# Shaping an antibody around a glycine in a sulfur carrier protein

A loop glycine, with no side chain to cover its backbone, sat between an aspartate and an asparagine at this binding site, beside a largely hydrophobic patch of β-strand. The target was the molybdopterin synthase sulfur carrier subunit from an unclassified member of the Euryarchaeota, and the binder was an antibody Fv. Nothing was measured in a lab: every structure and outcome here was a computer prediction.

Target sequence: MGDAVKAWKISILAFGPLREHIGKEKIELSIVTKTTVMDVIKQFNLEKWVELGLKAAIDGNICSLNSILHDGAEIALLPPVSGG

Starting antibody: VH: EVQLQESGPSLVKPSQTLSLTCSVTGDSVTSGRRSWIRKFPGNKLEYMGYISPDGSTYYHPSLKSRISITRDTSKNQYYLQLNSVTTEDTATYYCARGGFKYWGQGTSVTVSS VL: DIVLTQSPATLSVTPGDSVSLSCRASQSVFLLLHWYQQKSHESPRLLIKYATVRLSGIPSRFSGSGSGTDFTLSINSVETEDFGMYFCQQSMTQNKTFGGGTKLEIK

In silico complex, binder last:
Amino acid sequence: MGDAVKAWKISILAFGPLREHIGKEKIELSIVTKTTVMDVIKQFNLEKWVELGLKAAIDGNICSLNSILHDGAEIALLPPVSGG
Amino acid sequence: EVQLQESGPSLVKPSQTLSLTCSVTGDSVTSGRRSWIRKFPGNKLEYMGYISPDGSTYYHPSLKSRISITRDTSKNQYYLQLNSVTTEDTATYYCARGGFKYWGQGTSVTVSS
Amino acid sequence: DIVLTQSPATLSVTPGDSVSLSCRASQSVFLLLHWYQQKSHESPRLLIKYATVRLSGIPSRFSGSGSGTDFTLSINSVETEDFGMYFCQQSMTQNKTFGGGTKLEIK
């Protein structure tokens, strides 16, 4: 139990049908260290989209769903077919 | 407020090593990916490579034999070294963060005898 | 490498005109396409990320559209401050690439 437990803040951008599922275009979230992109996906009940080929980006760059987030990260959740 | 500032020589002779520094303020150099980009005469932009928060690097294949990107967390700086330069390396060099929202002002480097 | 082809190379307009700038990718980049403005003697400025998301502080006359291989940056009613270079950039691969640019200039 350290003197401080760092809470990281991240933002999540959702596109197409993912935005409709979440109900918002952008969400800010507090996380603990070592939180992954997949952990965020699970928190929003989006696991079925992973089977359909959901892609993610951290700070504009495509990433694995197992990628560990950093403080201030921006996650984009990209459907396999965007409603662009 | 996040700021990036390039520094280094403006003139380098062929076959020498170009060394540039990016000084980071308002953010930790280990927060997010840190990149180098250059702009050639004629407005062509080239992504050179990056160093990740964990220290791993990626380099453009055309530069891989000559490029090194490193950092010093105690100084909150990261660096570009480009070996064996030629006149084709004449460009404006930028440091940039992650998704390229934050860029340095750029530093012009001429490679000439 | 994913090649990004921008057209036209130069676009000459009068302030108040509306314009569209094209970026075509040699293979799908999904929504991982971003737009920058660069004025003379300045660093590039990110305008639009993920094809459609305008950054905070960017005027609403700028908008982006497209997905996959065909992308458009639209400027509704060009203002004098908008003249300069515009670049697209893909981040689908580690070897990120930029388009060759479109110069927006006063007629």
């Amino acid at each position: 139990m350290g003197d401080a437990v760092k809470a990281w803040k991240i933002s999540i951008l959702a596109f197409g049908p993912l935005r409709e599922h979440i109900g918002k275009e952008k969400i800010e979230l507090s996380i603990v260290t070592k939180t992954t992109v997949m952990d965020v996906i699970k928190q929003f009940n989006l696991e079925k989209w992973v089977e359909l080929g959901l892609k993610a980006a951290i700070d504009g760059n495509i990433c694995s769903l197992n990628s560990i987030l950093h403080d201030g990260a921006e996650i984009a959740l990209l459907p396999p077919v965007s409603g662009g | 407020e996040v700021q990036l500032q390039e520094s280094g020589p403006s003139l380098v002779k062929p076959s020498q090593t170009l060394s540039l520094t990016c000084s980071v303020t308002g953010d930790s150099v280990t927060s997010g990916r840190r990149s180098w980009i250059r702009k050639f005469p004629g407005n062509k932009l080239e992504y050179m490579g990056y160093i990740s928060p964990d220290g791993s690097t990626y380099y453009h294949p055309s530069l891989k034999s000559r490029i090194s990107i490193t950092r010093d967390t105690s100084k909150n700086q990261y660096y570009l070294q480009l070996n064996s330069v030629t006149t084709e390396d004449t460009a404006t060099y930028y440091c940039a963060r992650g998704g390229f929202k934050y860029w340095g002002q750029g530093t012009s480097v001429t490679v000439s005898s | 490498d994913i090649v990004l082809t921008q057209s036209p190379a130069t676009l000459s307009v009068t302030p108040g005109d509306s314009v569209s700038l094209s970026c075509r990718a040699s293979q799908s980049v999904f929504l991982l396409l971003h737009w920058y403005q660069q004025k003379s003697h300045e660093s590039p400025r990110l305008l639009i990320k993920y094809a459609t998301v305008r950054l905070s502080g960017i005027p609403s006359r700028f908008s982006g559209s497209g997905s996959g291989t065909d992308f458009t940056l639209s400027i509704n009613s060009v203002e004098t401050e908008d003249f300069g270079m515009y670049f697209c950039q893909q981040s689908m691969t580690q070897n990120k690439t930029f388009g060759g640019g479109t110069k927006l200039e006063i007629k």

Antibody residues carry H: for the heavy chain or L: for the light chain, and are numbered sequentially along each. Residues without a prefix, such as that glycine, Gly60, belong to the target. Each variant was built from and compared with the parent sequence, the best design up to that point.

## H:Gly32 to Asn and L:His34 to Leu

H:Gly32, in CDR-H1, grazed Asp59 and His70, while L:His34, in CDR-L1, brushed Gly60. With both replaced, the modelled interaction got weaker. The asparagine made little more contact than the glycine, and the leucine had no stable partner. H:Gly99 also lost its backbone hydrogen bond with Asp59, a plausible cost that could not be pinned on either substitution.

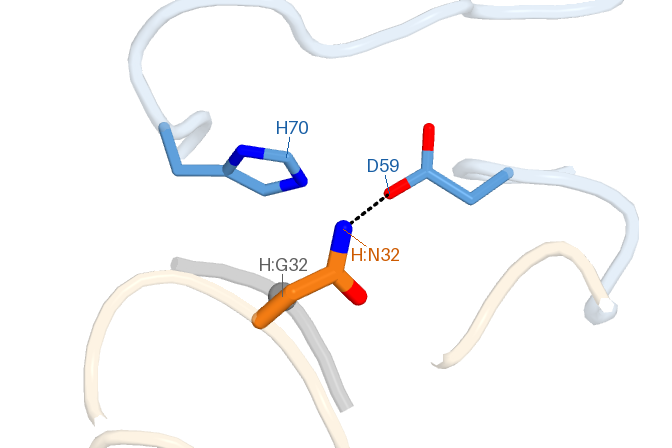
H:Gly32 to Asn near Asp59 and His70, with the old side chain gray, the new one orange and target residues blue, as in all close-ups. Each close-up shows one of several predicted models, with close polar atoms joined by dashes; the text follows the consensus of the predictions, so the two can differ.

## L:Ser91 to Leu

In CDR-L3, L:Ser91 hydrogen-bonded to the Gly60 backbone and rested against Asn61. Leucine weakened the modelled interaction. It packed on Gly60 but had no hydroxyl to offer, suggesting that this exposed backbone was better served by a small polar partner.

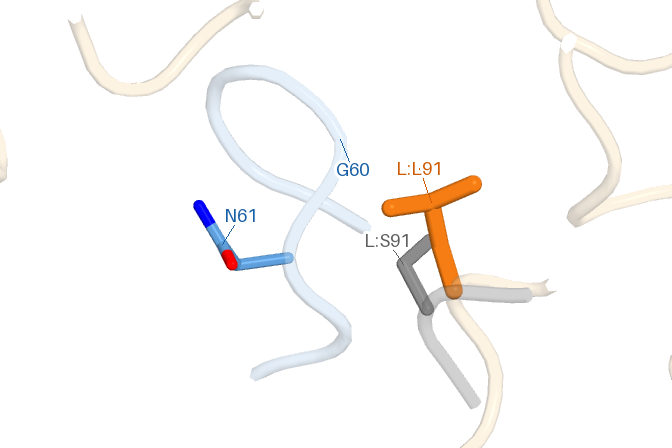
L:Ser91 to Leu beside Gly60 and Asn61.

## L:Phe30 to Tyr and L:Ser91 to Asp

L:Phe30, in CDR-L1, lay against Lys55, and L:Ser91 again started with its bond to Gly60. The modelled interaction became much weaker, and the antibody could not be placed reliably. Aspartate may have put an unwelcome charge by the Gly60 backbone, but the tyrosine could also have contributed.

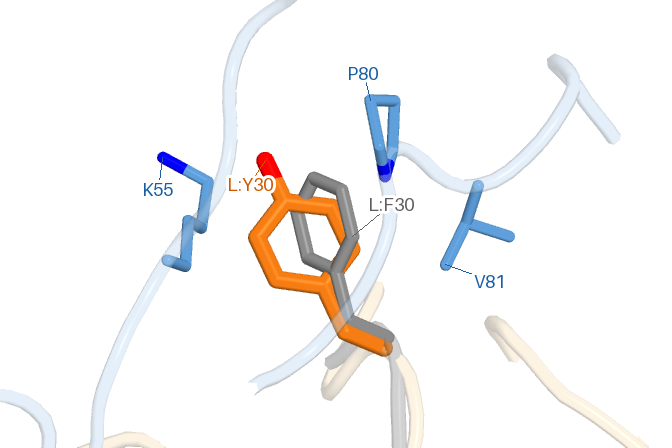
L:Phe30 to Tyr with Lys55, Pro80 and Val81.

## L:Tyr50 to Asp

L:Tyr50, in CDR-L2, covered Leu13, Phe15, Ala57, Gly60 and Ala76 and hydrogen-bonded to the Gly60 backbone. Aspartate made the modelled interaction far weaker, leaving no dependable binding pose. A short, charged side chain probably could not cover this hydrophobic patch, and nearby Glu74 may have repelled it.

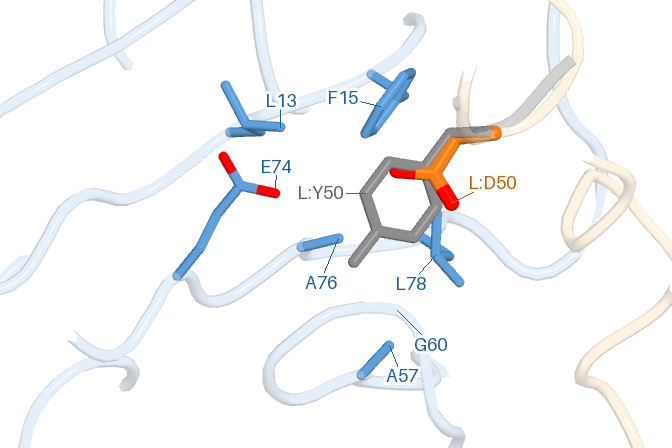
L:Tyr50 to Asp, overlaid on the parent's pose, among Leu13, Phe15, Ala57, Gly60, Glu74, Ala76 and Leu78.

## H:Gly32 to Tyr

This substitution put a ring where the glycine had only skimmed Asp59 and His70. The modelled interaction stayed about the same, and the parent sequence was kept. Tyrosine packed on both residues and H:Ser31 gained a backbone hydrogen bond to His70, while L:Tyr50 lost touch with Ala57. The extra contact brought no clear benefit in this background.

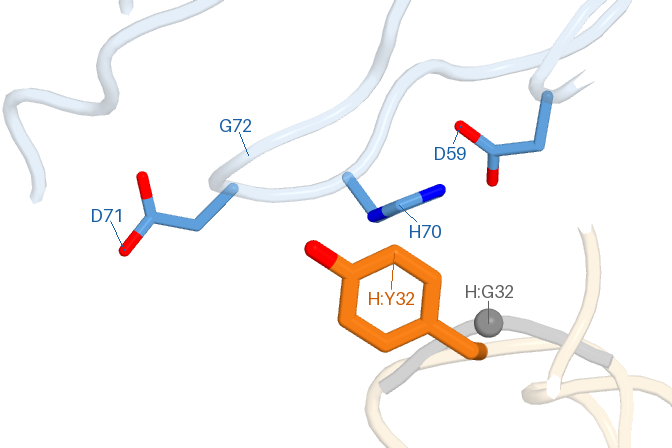
H:Gly32 to Tyr near Asp59, His70, Asp71 and Gly72.

## L:Phe30 to Asn

Here the ring leaning on Lys55 gave way to a small amide. The modelled interaction got stronger, and this variant became the parent sequence. L:Asn30 settled against Leu78, L:Met92 shifted from Ile62 to Lys55, and L:Tyr50 came off Ala57. A smaller polar residue may have let the light-chain loops seat more comfortably.

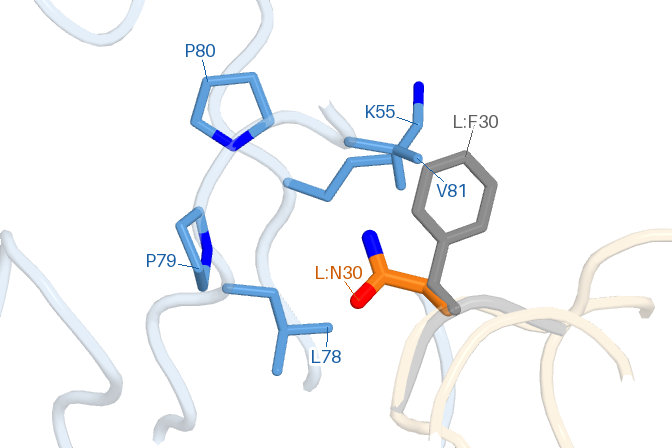
L:Phe30 to Asn with Lys55, Leu78, Pro79, Pro80 and Val81.

## L:Lys96 to Leu

L:Lys96, in CDR-L3, both packed against Asn61 and hydrogen-bonded to it. Leucine strengthened the modelled interaction and was carried forward alongside L:Asn30. It scarcely reached Asn61, though L:Ser91 regained its packing there. Perhaps holding a charge at the interface had cost more than the lysine's hydrogen bond repaid.

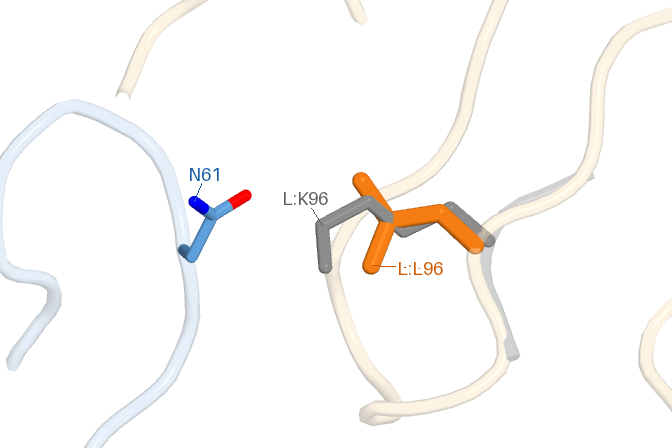
L:Lys96 to Leu beside Asn61.

## L:Tyr50 to Phe and L:Met92 to Val

In the parent sequence, L:Tyr50 covered the hydrophobic patch and hydrogen-bonded to both Glu74 and the Gly60 backbone, while L:Met92 leaned on Lys55. The modelled interaction weakened sharply. Phenylalanine kept the ring's packing but neither hydrogen bond, and valine only grazed Ile62. The missing hydroxyl was a likely cause, although the loss of methionine's reach was not tested separately.

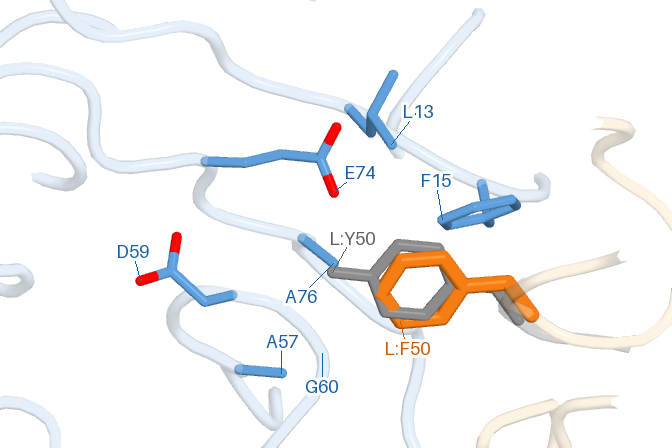
L:Tyr50 to Phe among Leu13, Phe15, Ala57, Asp59, Gly60, Glu74 and Ala76.

## H:Gly98 to Ala

H:Gly98, in CDR-H3, made only glancing contact with Asp59 and Asn61. Adding a methyl group left the modelled interaction essentially unchanged, so the parent sequence stayed. Alanine was just as peripheral, and a new contact between L:Asn30 and Val81 made no evident difference.

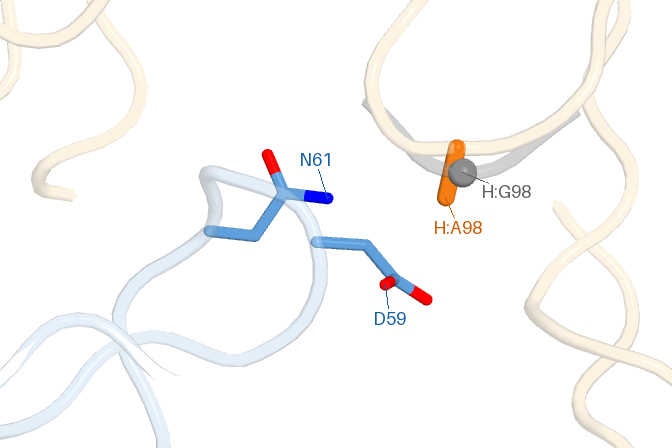
H:Gly98 to Ala near Asp59 and Asn61.

## H:Gly32 to Lys and L:Thr93 to Phe

By now H:Gly32 made a backbone hydrogen bond to His70, and L:Thr93, in CDR-L3, brushed Ile62. The modelled interaction held level, and neither substitution was kept. Lysine formed a salt bridge with Asp59 and hydrogen bonds to His70 and the Gly72 backbone. Phenylalanine found no lasting contact, while L:Met92 returned to Ile62. The new polar bonds may merely have replaced bonds to water, or the substitutions may have offset each other.

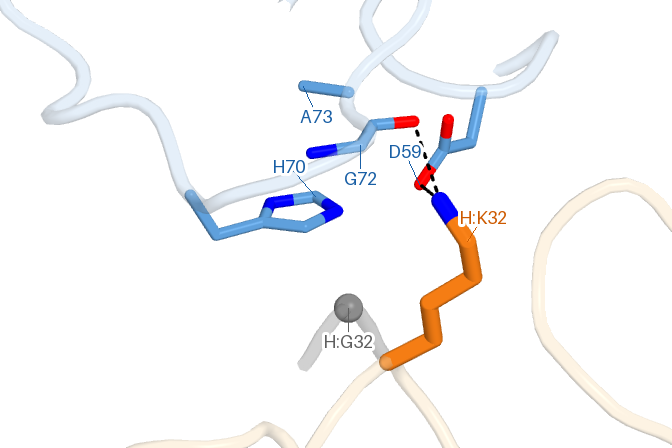
H:Gly32 to Lys with Asp59, His70, Gly72 and Ala73.

## H:Gly32 to Tyr and H:Gly98 to Ala

This variant replaced both the glycine bonded to His70 and the one skimming Asp59 and Asn61. The modelled interaction grew stronger, and the pair joined the parent sequence. H:Tyr32 packed on Asp59 and His70 and hydrogen-bonded to the Gly72 backbone, while H:Ser31 gained a backbone bond to His70. H:Ala98 still made little contact.

Neither substitution had helped alone, although tyrosine had been tried only before the light chain changed. Alanine may have steadied CDR-H3 in a way that suited the ring, or the newer light chain may have positioned it better.

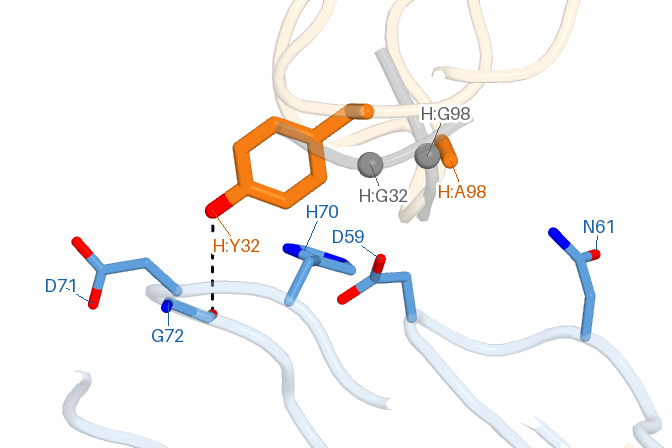
H:Gly32 to Tyr and H:Gly98 to Ala near Asp59, Asn61, His70, Asp71 and Gly72.

## L:Leu96 to Ile

L:Leu96 lay at the fringe of Asn61. Swapping it for its isomer made no real difference to the modelled interaction, and leucine stayed. Isoleucine touched Asn61 just as lightly, consistent with lack of charge mattering more here than exact shape.

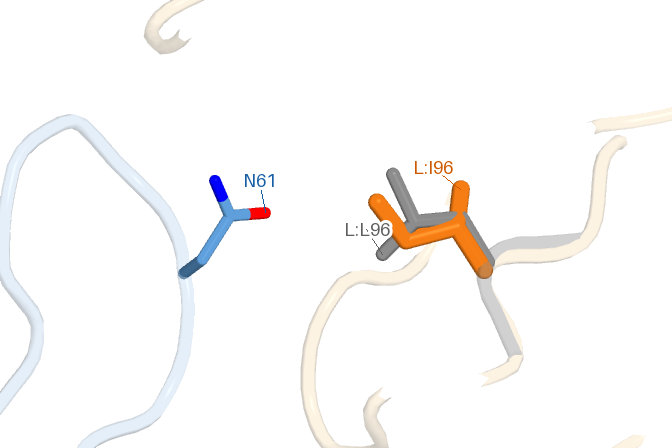
L:Leu96 to Ile beside Asn61.

## L:Thr93 to Ser

L:Thr93 had only a faint contact with Ile62. With serine, the modelled interaction was much as before, and threonine was retained. Serine kept that faint contact, so the methyl group probably contributed little.

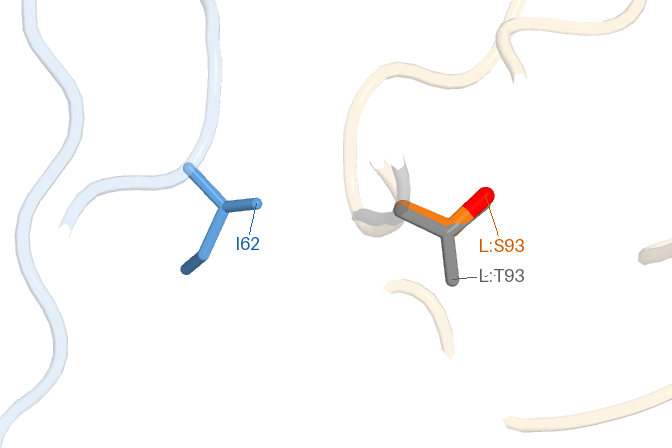
L:Thr93 to Ser beside Ile62.

## H:Tyr32 to Trp

H:Tyr32 lay across Asp59 and His70 and bonded to the Gly72 backbone. The modelled interaction remained comparable with tryptophan, which was not adopted. The larger ring packed on all of these residues, and H:Ala98 now pressed on Asp59. Added packing may have balanced the lost hydrogen bond.

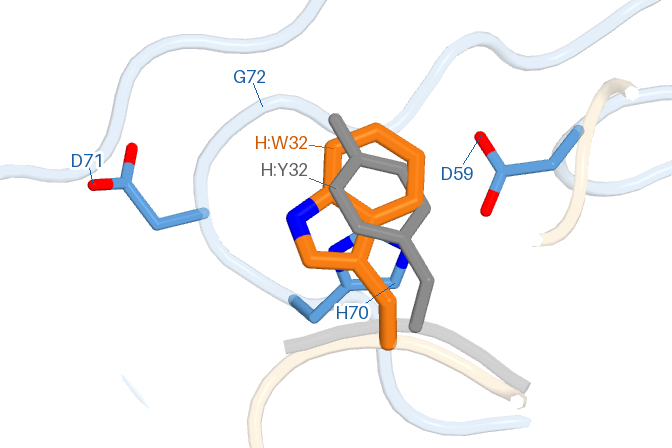
H:Tyr32 to Trp with Asp59, His70, Asp71 and Gly72.

## L:Leu32 to Tyr

In CDR-L1, L:Leu32 nestled against Ile62 and Leu78. Tyrosine left the modelled interaction far weaker, and no trustworthy pose emerged. A long, rigid ring with a polar tip was probably too much for a hydrophobic space that leucine already filled.

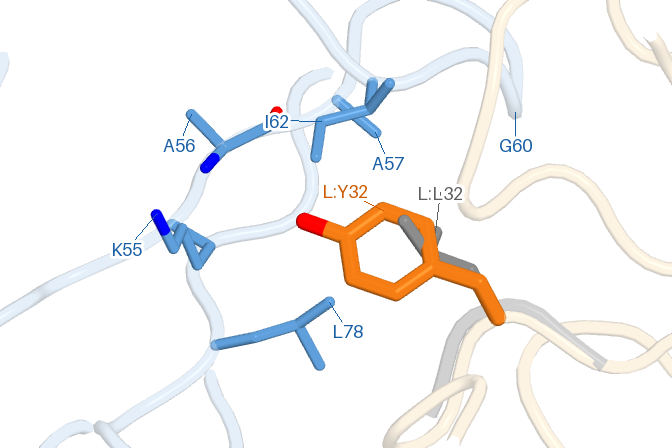
L:Leu32 to Tyr among Lys55, Ala56, Ala57, Gly60, Ile62 and Leu78.

## H:Gly99 to Tyr and H:Phe100 to Ser

In CDR-H3, H:Gly99 hydrogen-bonded to Asp59 backbone to backbone, and H:Phe100 just reached Asn61. The modelled interaction got weaker, so the parent sequence stood. The new tyrosine packed on Asp59 and Gly60 and bonded to Asn61, while serine made no consistent contact. H:Arg33 gained bonds to the Ile58 and Asp59 backbones, and H:Tyr50 to Asn61.

However, the backbone bond at H:99 disappeared, as did the hold of H:Ser31 and H:Tyr32 on His70 and the packing of H:Tyr32 on Asp59. The heavy chain had apparently shifted into a poorer fit, through either substitution or both.

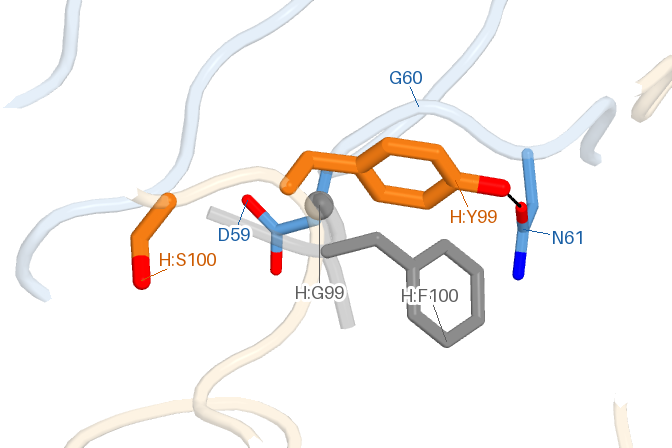
H:Gly99 to Tyr and H:Phe100 to Ser near Asp59, Gly60 and Asn61.

## What this target wants from a binder

The best design combined L:Phe30 to Asn, L:Lys96 to Leu, H:Gly32 to Tyr and H:Gly98 to Ala. Its modelled interaction was far stronger than the starting antibody's, and its interface was predicted with confidence.

Final antibody: VH: EVQLQESGPSLVKPSQTLSLTCSVTGDSVTSYRRSWIRKFPGNKLEYMGYISPDGSTYYHPSLKSRISITRDTSKNQYYLQLNSVTTEDTATYYCARAGFKYWGQGTSVTVSS VL: DIVLTQSPATLSVTPGDSVSLSCRASQSVNLLLHWYQQKSHESPRLLIKYATVRLSGIPSRFSGSGSGTDFTLSINSVETEDFGMYFCQQSMTQNLTFGGGTKLEIK

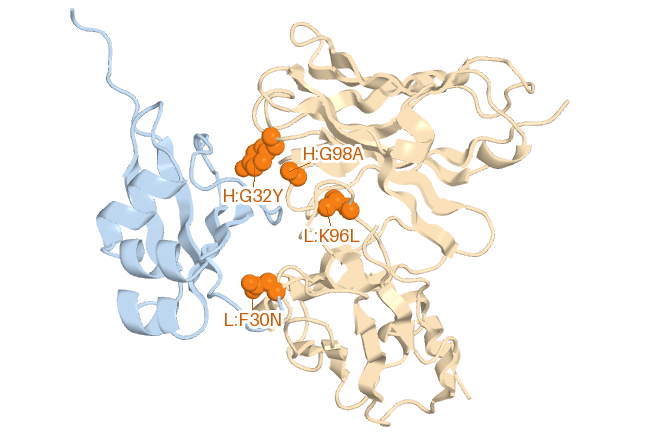
The whole final complex, with the target pale blue, the antibody pale orange and side chains that differ from the start as orange spheres.

The predictions favored a light chain that covered the hydrophobic strands while satisfying the Gly60 backbone. Tyrosine at L:50 did both, with its ring on Leu13, Phe15 and Ala76 and hydrogen bonds to Gly60 and Glu74. A small hydroxyl side chain suited L:91, also facing Gly60, and leucine suited L:32, against Ile62 and Leu78. L:Leu31 and L:Val53 on Phe15, and the salt bridge from L:Lys49 to Glu74, were present at the start and the end but were never varied.

Around that core, the models preferred asparagine at L:30, finally bonded to the Pro79 backbone, and an uncharged aliphatic residue at L:96. On the heavy chain they favored tyrosine or tryptophan at H:32 over Asp59 and His70, accompanied by alanine at H:98, with glycine kept at H:99 for the backbone bond to Asp59.

The predictions argued against aspartate at L:50 and bulk at L:32 or L:91. Less certainly, since these came in paired substitutions, they also disfavored removing the L:Tyr50 hydroxyl, shortening L:Met92, putting a charge at L:91 or enlarging H:Gly99. New contacts alone were a poor guide, and the predictions favored them only when the existing hold on the Gly60 loop and the hydrophobic patch survived.